# Reading a nanobody interface with Trm1

The target is the tRNA G26 N,N-dimethylase Trm1 from Longimicrobium, possibly just one domain of it.

Target sequence: MSDLIRQRRANRSRFLEMLYRCSEEQATEYVDGYEIADELAIERVDAERIVRYLEDHGFAAKTGRTGMVVRITAAGIDEVERRLAPEDDE

Starting nanobody, numbered sequentially along its chain: QVQLVESGGGLVQPGGSLRLSCAASRSISSMLAVGWYRQAPGKERESVASHVLSTLTLYADSVKGRFTISRDNAKNTVYLQMNSLKPEDTAVYYCTTRRFLSRDYSWGQGTQVTVSS

All structures and binding changes here are computational predictions, not laboratory observations.

## The CDRs around target M18 and E39

With L32→Y in CDR1, the binder is predicted to grip the target far worse. Binder L32 rests against target M18 and E39, while the tyrosine mutant cannot be placed reliably on the target. The larger, more rigid ring may be hard to fit in this arrangement of the loops. The starting nanobody remains the best design so far.

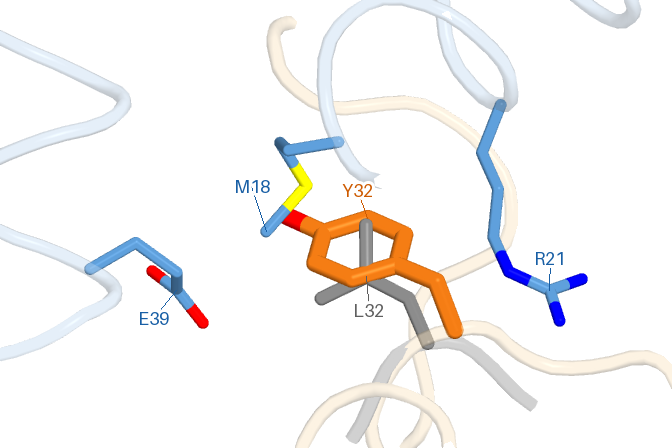
Binder L32→Y near target M18, R21 and E39, with the old side chain in gray, the new one in orange and target residues in blue. In every panel, a dashed line is a polar contact in that particular model; only those that persist from model to model count as bonds in the text.

The swap V52→I in CDR2 ranks below the best design so far in predicted binding. Binder V52 only grazes target M18, E39 and L40. An extra carbon might seem a way to tighten that loose fit, yet the mutant has no dependable binding mode. The contacts do not show why, and valine stays.

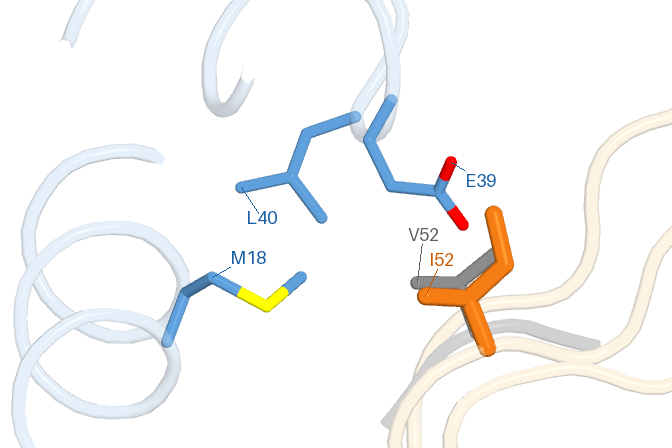
Binder V52→I near target M18, E39 and L40.

The next mutant carries R98→T in CDR3, and the predicted outcome is a steep decline. Binder R98 forms a salt bridge with target E39. Threonine is short and neutral, so it cannot replace that charge pair, which probably explains why the mutant finds no settled position.

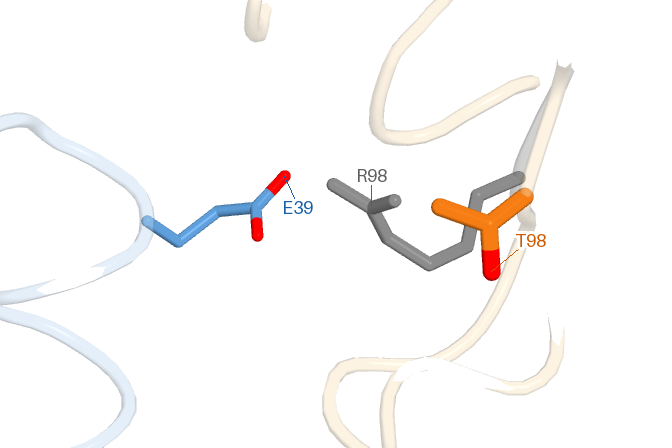
Binder R98→T near target E39.

Owing to L32→Y together with D104→E in CDR3, the modelled complex weakens greatly. Binder D104 has no lasting contact with the target, while L32 again gives up its place against target M18 and E39. As with tyrosine alone, no reliable complex emerges, so the glutamate offers no rescue.

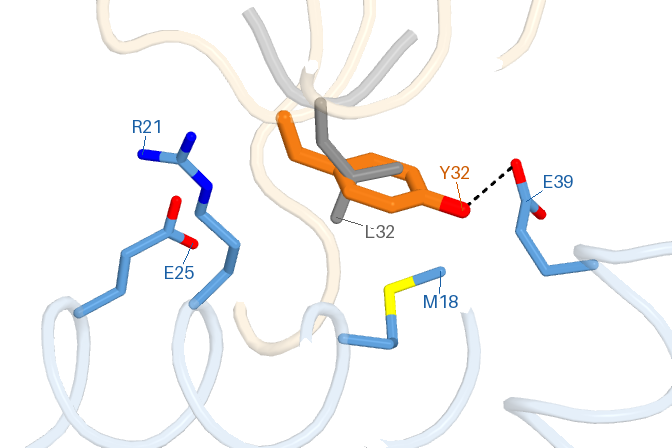
Binder L32→Y near target M18, R21, E25 and E39.

## CDR1 and CDR3 along the target's polar surface

With S30→N in CDR1 and F100→K in CDR3, the expected grip is much poorer. The backbone of binder S30 hydrogen bonds to target R21, and binder F100 lies against target E25 and Q26. The mutant's placement is uncertain. Lysine might seem suited to a nearby glutamate, but it lacks the ring's broad surface. Because the swaps come together, neither can be singled out.

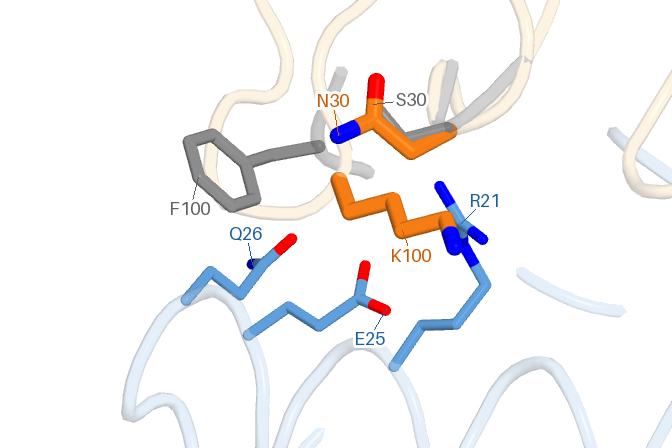
Binder F100→K and S30→N, laid onto the earlier design's pose, near target R21, E25 and Q26.

On its own, D104→E places far below the best design so far in the prediction. The swap keeps the charge and adds one methylene at a position with no steady target contact, yet the binding mode becomes unreliable. The contacts do not explain this.

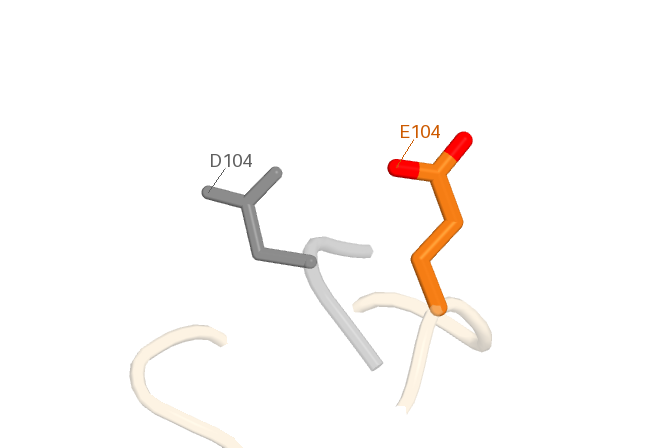
Binder D104→E, with no target residue close enough to be drawn.

For S102→A in CDR3, the predicted outcome is essentially no change. Binder S102 hydrogen bonds to target E35, whereas alanine has no hydroxyl and merely brushes that residue. The bond seems to contribute little in this pose, perhaps because water can serve the glutamate about as well. The swap is not carried forward.

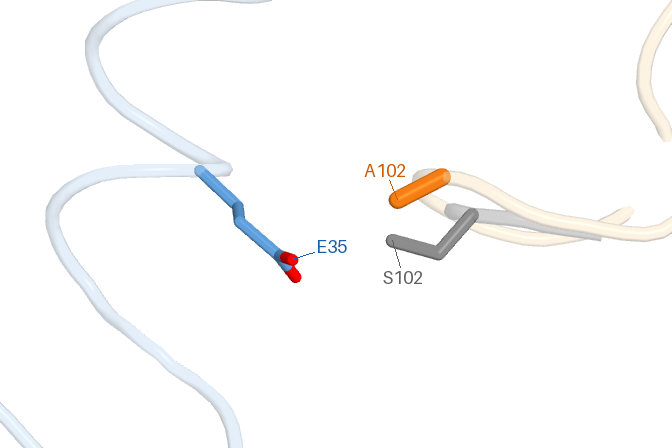
Binder S102→A near target E35.

## Binder position 32 and the base of CDR3

Owing to L32→Y combined with Y105→D in CDR3, the modelled complex strengthens, and this mutant becomes the best design so far. Like leucine, binder Y32 touches target M18 and E39, but it also lies against target R21 and hydrogen bonds to E39. Tyrosine suits such a mixed patch: its ring can cover methionine and the flat face of arginine while its hydroxyl meets a carboxylate.

The whole pose shifts. Binder S29 now hydrogen bonds to target R21 through its backbone and also to target E24, and binder S30 trades its bond to R21 for packing against E24. In CDR2, the backbone bond from T55 and the packing from L56 to target R14 are lost. Position 105 makes no steady target contact before or after. Since L32→Y alone fares badly, D105 presumably helps indirectly, perhaps by changing how CDR3 sits.

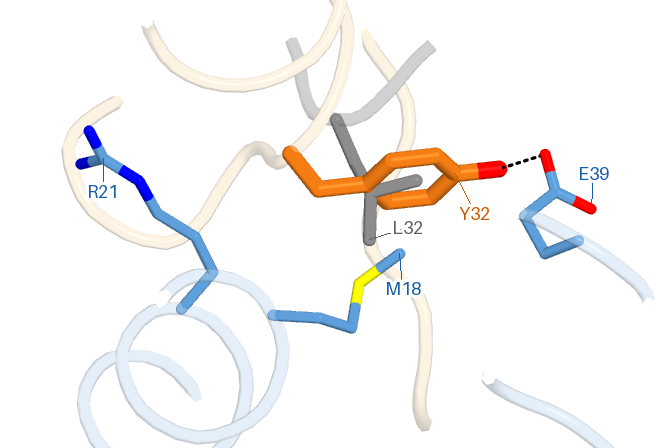
Binder L32→Y near target M18, R21 and E39.

With the reversal Y32→L, which leaves D105 in place, the binder is predicted to hold the target far less well. Leucine touches target M18, R21 and Q26 but loses E39 and its hydrogen bond. The pose moves: binder L56 picks up target R14 and L40, and binder L58 meets target A41, while the new contacts of binder S29 and S30 disappear. D105 is therefore not enough by itself. The gain appears to need both swaps, and both stay.

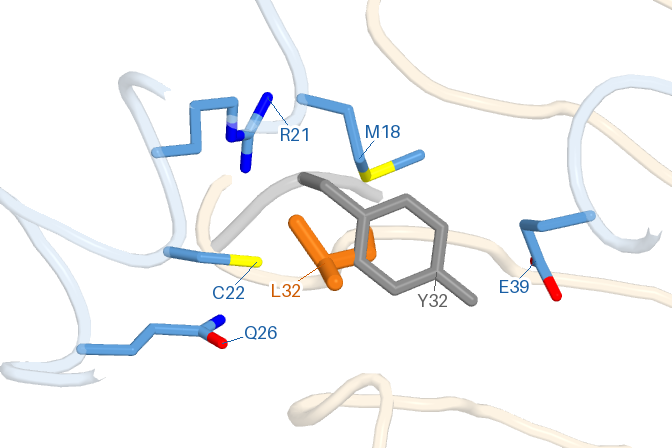
Binder Y32→L near target M18, R21, C22, Q26 and E39.

Made on the design carrying Y32 and D105, D104→E ranks higher in predicted binding and gives a new best design so far. Neither aspartate nor glutamate holds a steady target contact, so the interface offers no direct explanation. The same swap is strongly unfavorable in the starting nanobody, a reminder that a result belongs to the sequence in which it is obtained.

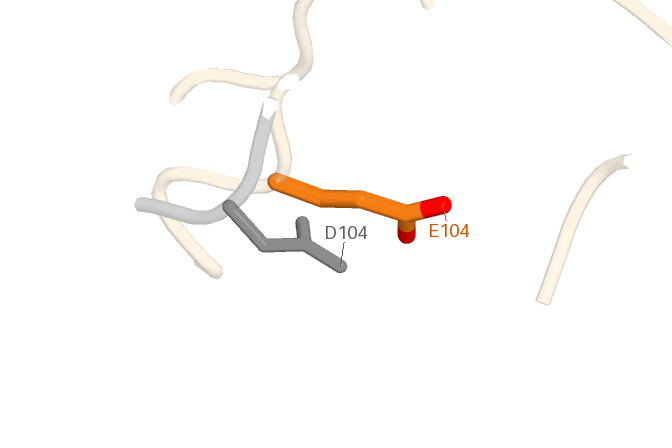
Binder D104→E, with no target residue near enough to be shown.

## The hydrophobic patch and its charged rim

The binder next receives L53→N in CDR2 and F100→Y in CDR3, and predicted binding falls sharply. Binder L53 nestles against target R14, E17 and L40. In the current pose, binder F100 sits among target M18, C22, V31, E35, I36 and E39, a much more hydrophobic setting than it has in the starting design. The mutant cannot be positioned with confidence. Both swaps put polar groups on nonpolar side chains that pack against the target, and either could be costly.

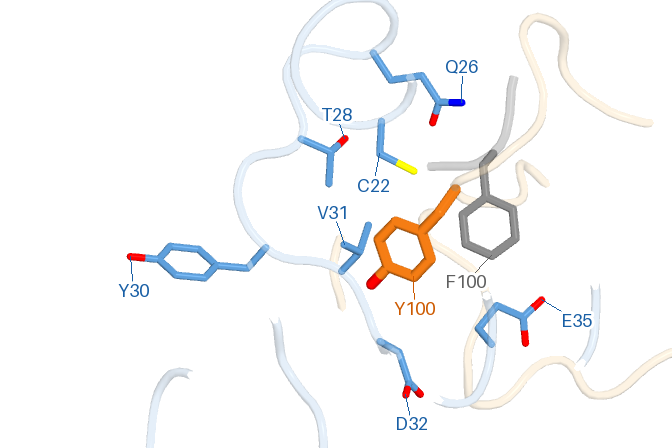
Binder F100→Y near target C22, Q26, T28, Y30, V31, D32 and E35.

Owing to S29→R in CDR1 and R103→M in CDR3, the computed complex is far weaker. Binder S29 hydrogen bonds to target R21 and E24, and binder R103 now forms a salt bridge with target E35. No trustworthy arrangement is found for the mutant. Methionine cannot keep the salt bridge, and an arginine at 29 may crowd or repel target R21, but this pair does not separate the two effects.

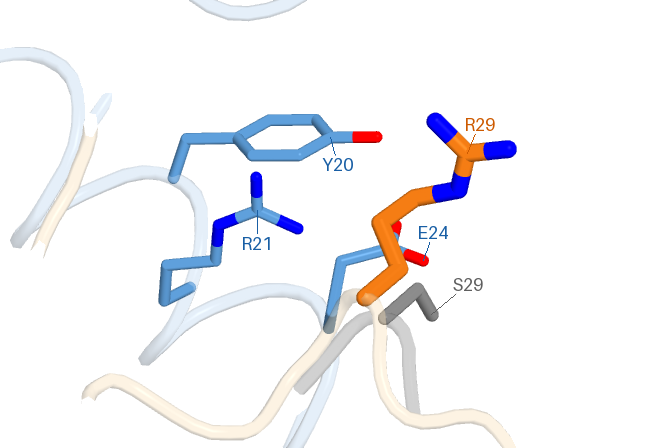
Binder S29→R, laid onto the earlier design's pose, near target Y20, R21 and E24.

With L58→K in CDR2, the binder is expected to grip the target better, and this mutant takes over as the best design so far. Neither leucine nor lysine makes a steady target contact here, although nearby binder L56 regains its packing against target R14. Lysine may suit an exposed position facing a glutamate-rich target, or it may subtly reposition CDR2. The contacts leave the cause open.

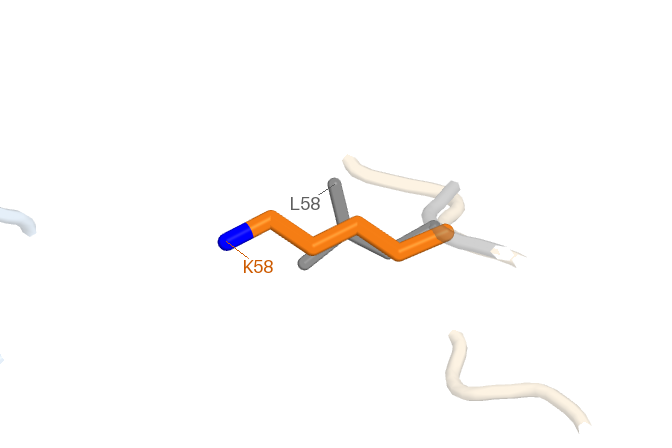
Binder L58→K, with no target residue close enough to be drawn.

## CDR1 against the target helices

The swap S30→G lands far below the best design so far in predicted binding. Binder S30 rests against target E24 and E25, whereas glycine only skims R21, E24 and E25. Removing even a small side chain takes away contact surface, and glycine's flexibility may also loosen the loop.

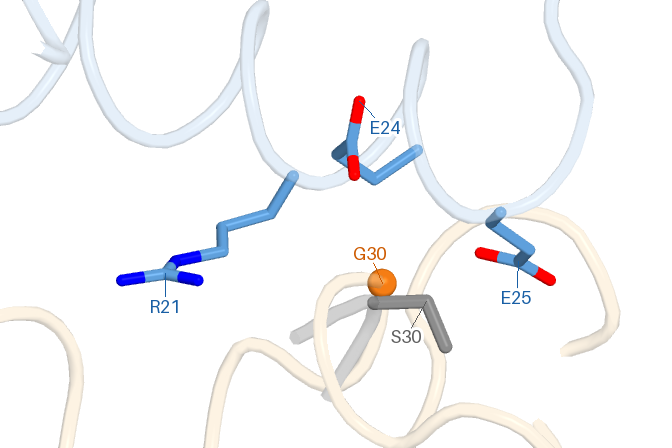
Binder S30→G near target R21, E24 and E25.

Changing the binder by Y32→A brings a large predicted decline. Alanine is too small to span target M18, R21 and E39 as the ring does, and it has no hydroxyl for E39. The mutant loses any well-defined placement. Together with the leucine reversal, this suggests that the shifted pose depends on tyrosine.

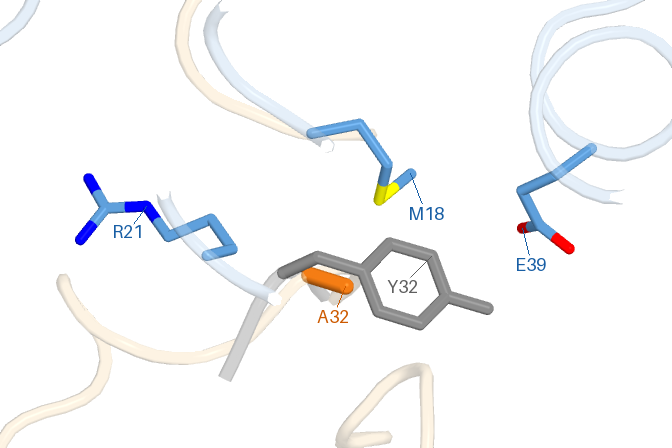
Binder Y32→A near target M18, R21 and E39.

## The CDR3 loop from 100 to 103

Owing to F100→Y, now alone, the modelled complex weakens severely. Phenylalanine fills the pocket around target M18, C22, V31 and I36, and its backbone hydrogen bonds to target E25. Tyrosine ends up outside, against target Q26. As the pose shifts, binder L101 meets target E39, while binder S29 loses target E24 and binder S30 loses E24 and E25. The likely reason is that the pocket has no room or partner for a hydroxyl. This swap could by itself account for the earlier decline with L53→N, so the effect of that asparagine remains unknown.

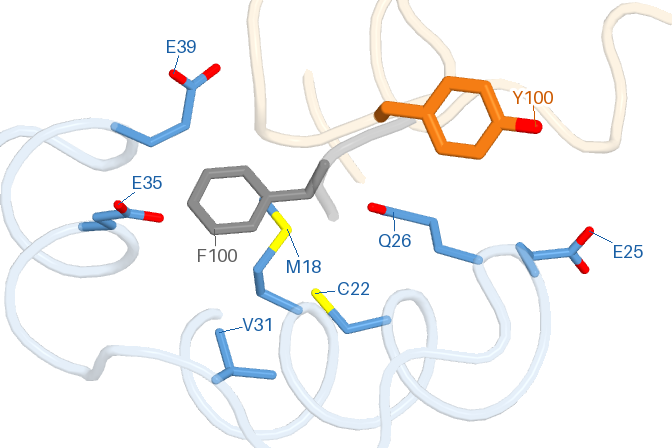
Binder F100→Y near target M18, C22, E25, Q26, V31, E35 and E39.

With R103→G, the predicted hold on the target is much worse. The salt bridge from binder R103 to target E35 vanishes, and glycine makes no lasting contact in its place. Again the pose shifts, and CDR1 loses the same contacts with target E24 and E25. The charge pair probably helps hold the binder in register, though added backbone flexibility could also contribute.

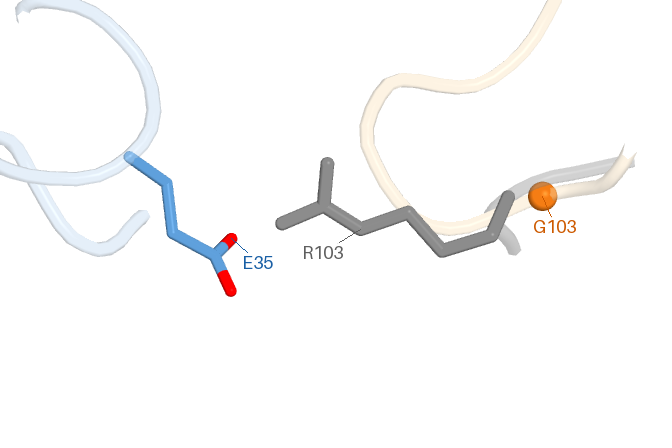
Binder R103→G near target E35.

The pair F100→L and S102→R ranks far beneath the best design so far in the prediction. Leucine leaves the phenylalanine's pocket and lies against target E25 and Q26. Binder S102 hydrogen bonds to target E25 through both backbone and side chain, but arginine keeps no steady contact despite its complementary charge. The pose moves, bringing binder L101 onto target E39 and again costing CDR1 contacts with E24 and E25. Either swap could be responsible.

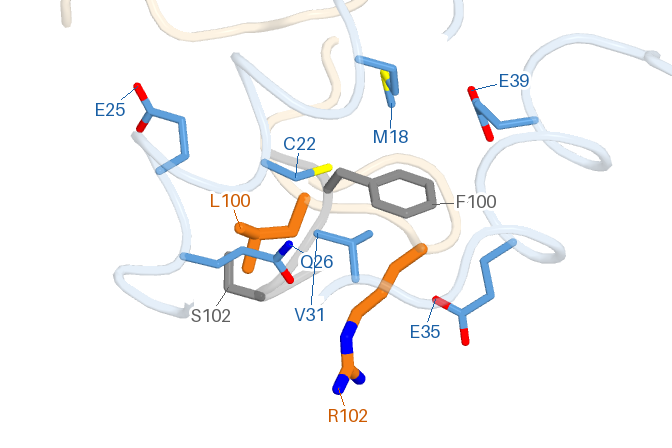
Binder F100→L and S102→R near target M18, C22, E25, Q26, V31, E35 and E39.

When S102→A is made on the best design so far, the predicted outcome is a decline. Alanine keeps the backbone hydrogen bond to target E25 but cannot make the side-chain one. In the starting pose, where this serine faces target E35, the swap makes little difference. The hydroxyl seems to be worth more with E25 as its partner, and serine stays.

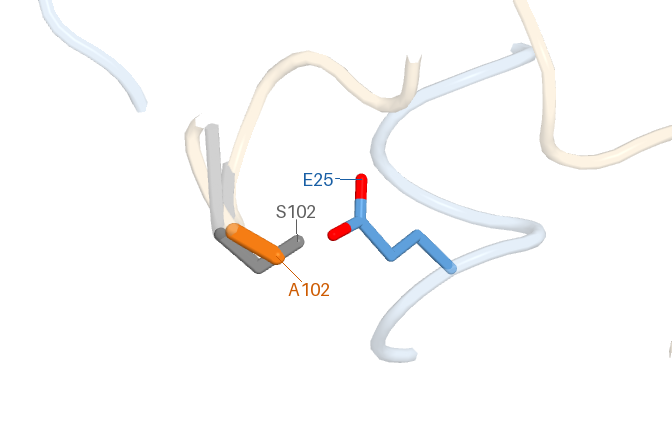
Binder S102→A near target E25.

## What this target wants from a binder

The best design overall carries L32→Y, L58→K, D104→E and Y105→D. Its predicted binding is far better than that of the starting nanobody, and its interface is modelled with confidence.

Final sequence: QVQLVESGGGLVQPGGSLRLSCAASRSISSMYAVGWYRQAPGKERESVASHVLSTLTKYADSVKGRFTISRDNAKNTVYLQMNSLKPEDTAVYYCTTRRFLSREDSWGQGTQVTVSS

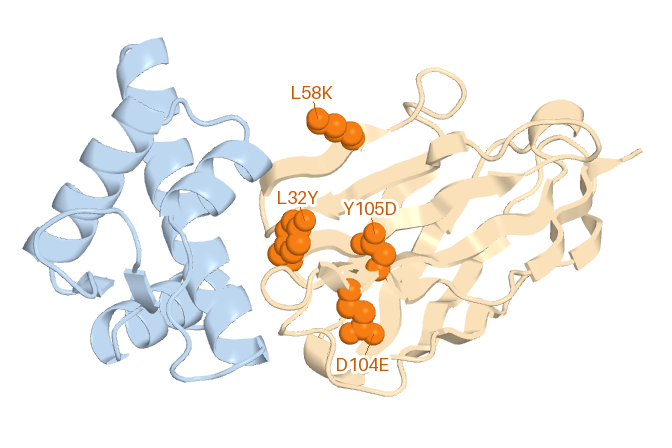
The whole final complex, with the target in pale blue, the binder in pale orange and the side chains that differ from the start as orange spheres.

The predictions favor two aromatic anchors with different chemistry. Binder position 100 wants phenylalanine, a wholly nonpolar ring for the pocket formed by target M18, C22, V31 and I36. Binder position 32 wants tyrosine, which covers target M18 and R21 and hydrogen bonds to E39, but it is favored only in designs that also carry D105.

Around these anchors, the predictions favor partners for the target's glutamates: binder R98 for E39, R103 for E35, and small serines at 30 and 102 along E24 and E25. Binder S29 bonds to target R21 and E24, and binder L53 covers target R14, E17, M18 and L40, though neither is tested alone. Binder K58 and E104 help in this background without steady target contacts.

The changes to avoid, by these predictions, are a hydroxyl on the ring at 100, a smaller side chain in place of Y32, removal of either salt-bridging arginine, and trimming S30 or S102. Positive charge is no general remedy on this acidic surface, since the mutants bringing it to 29, 100 or 102, each alongside another swap, all fare far worse in the models.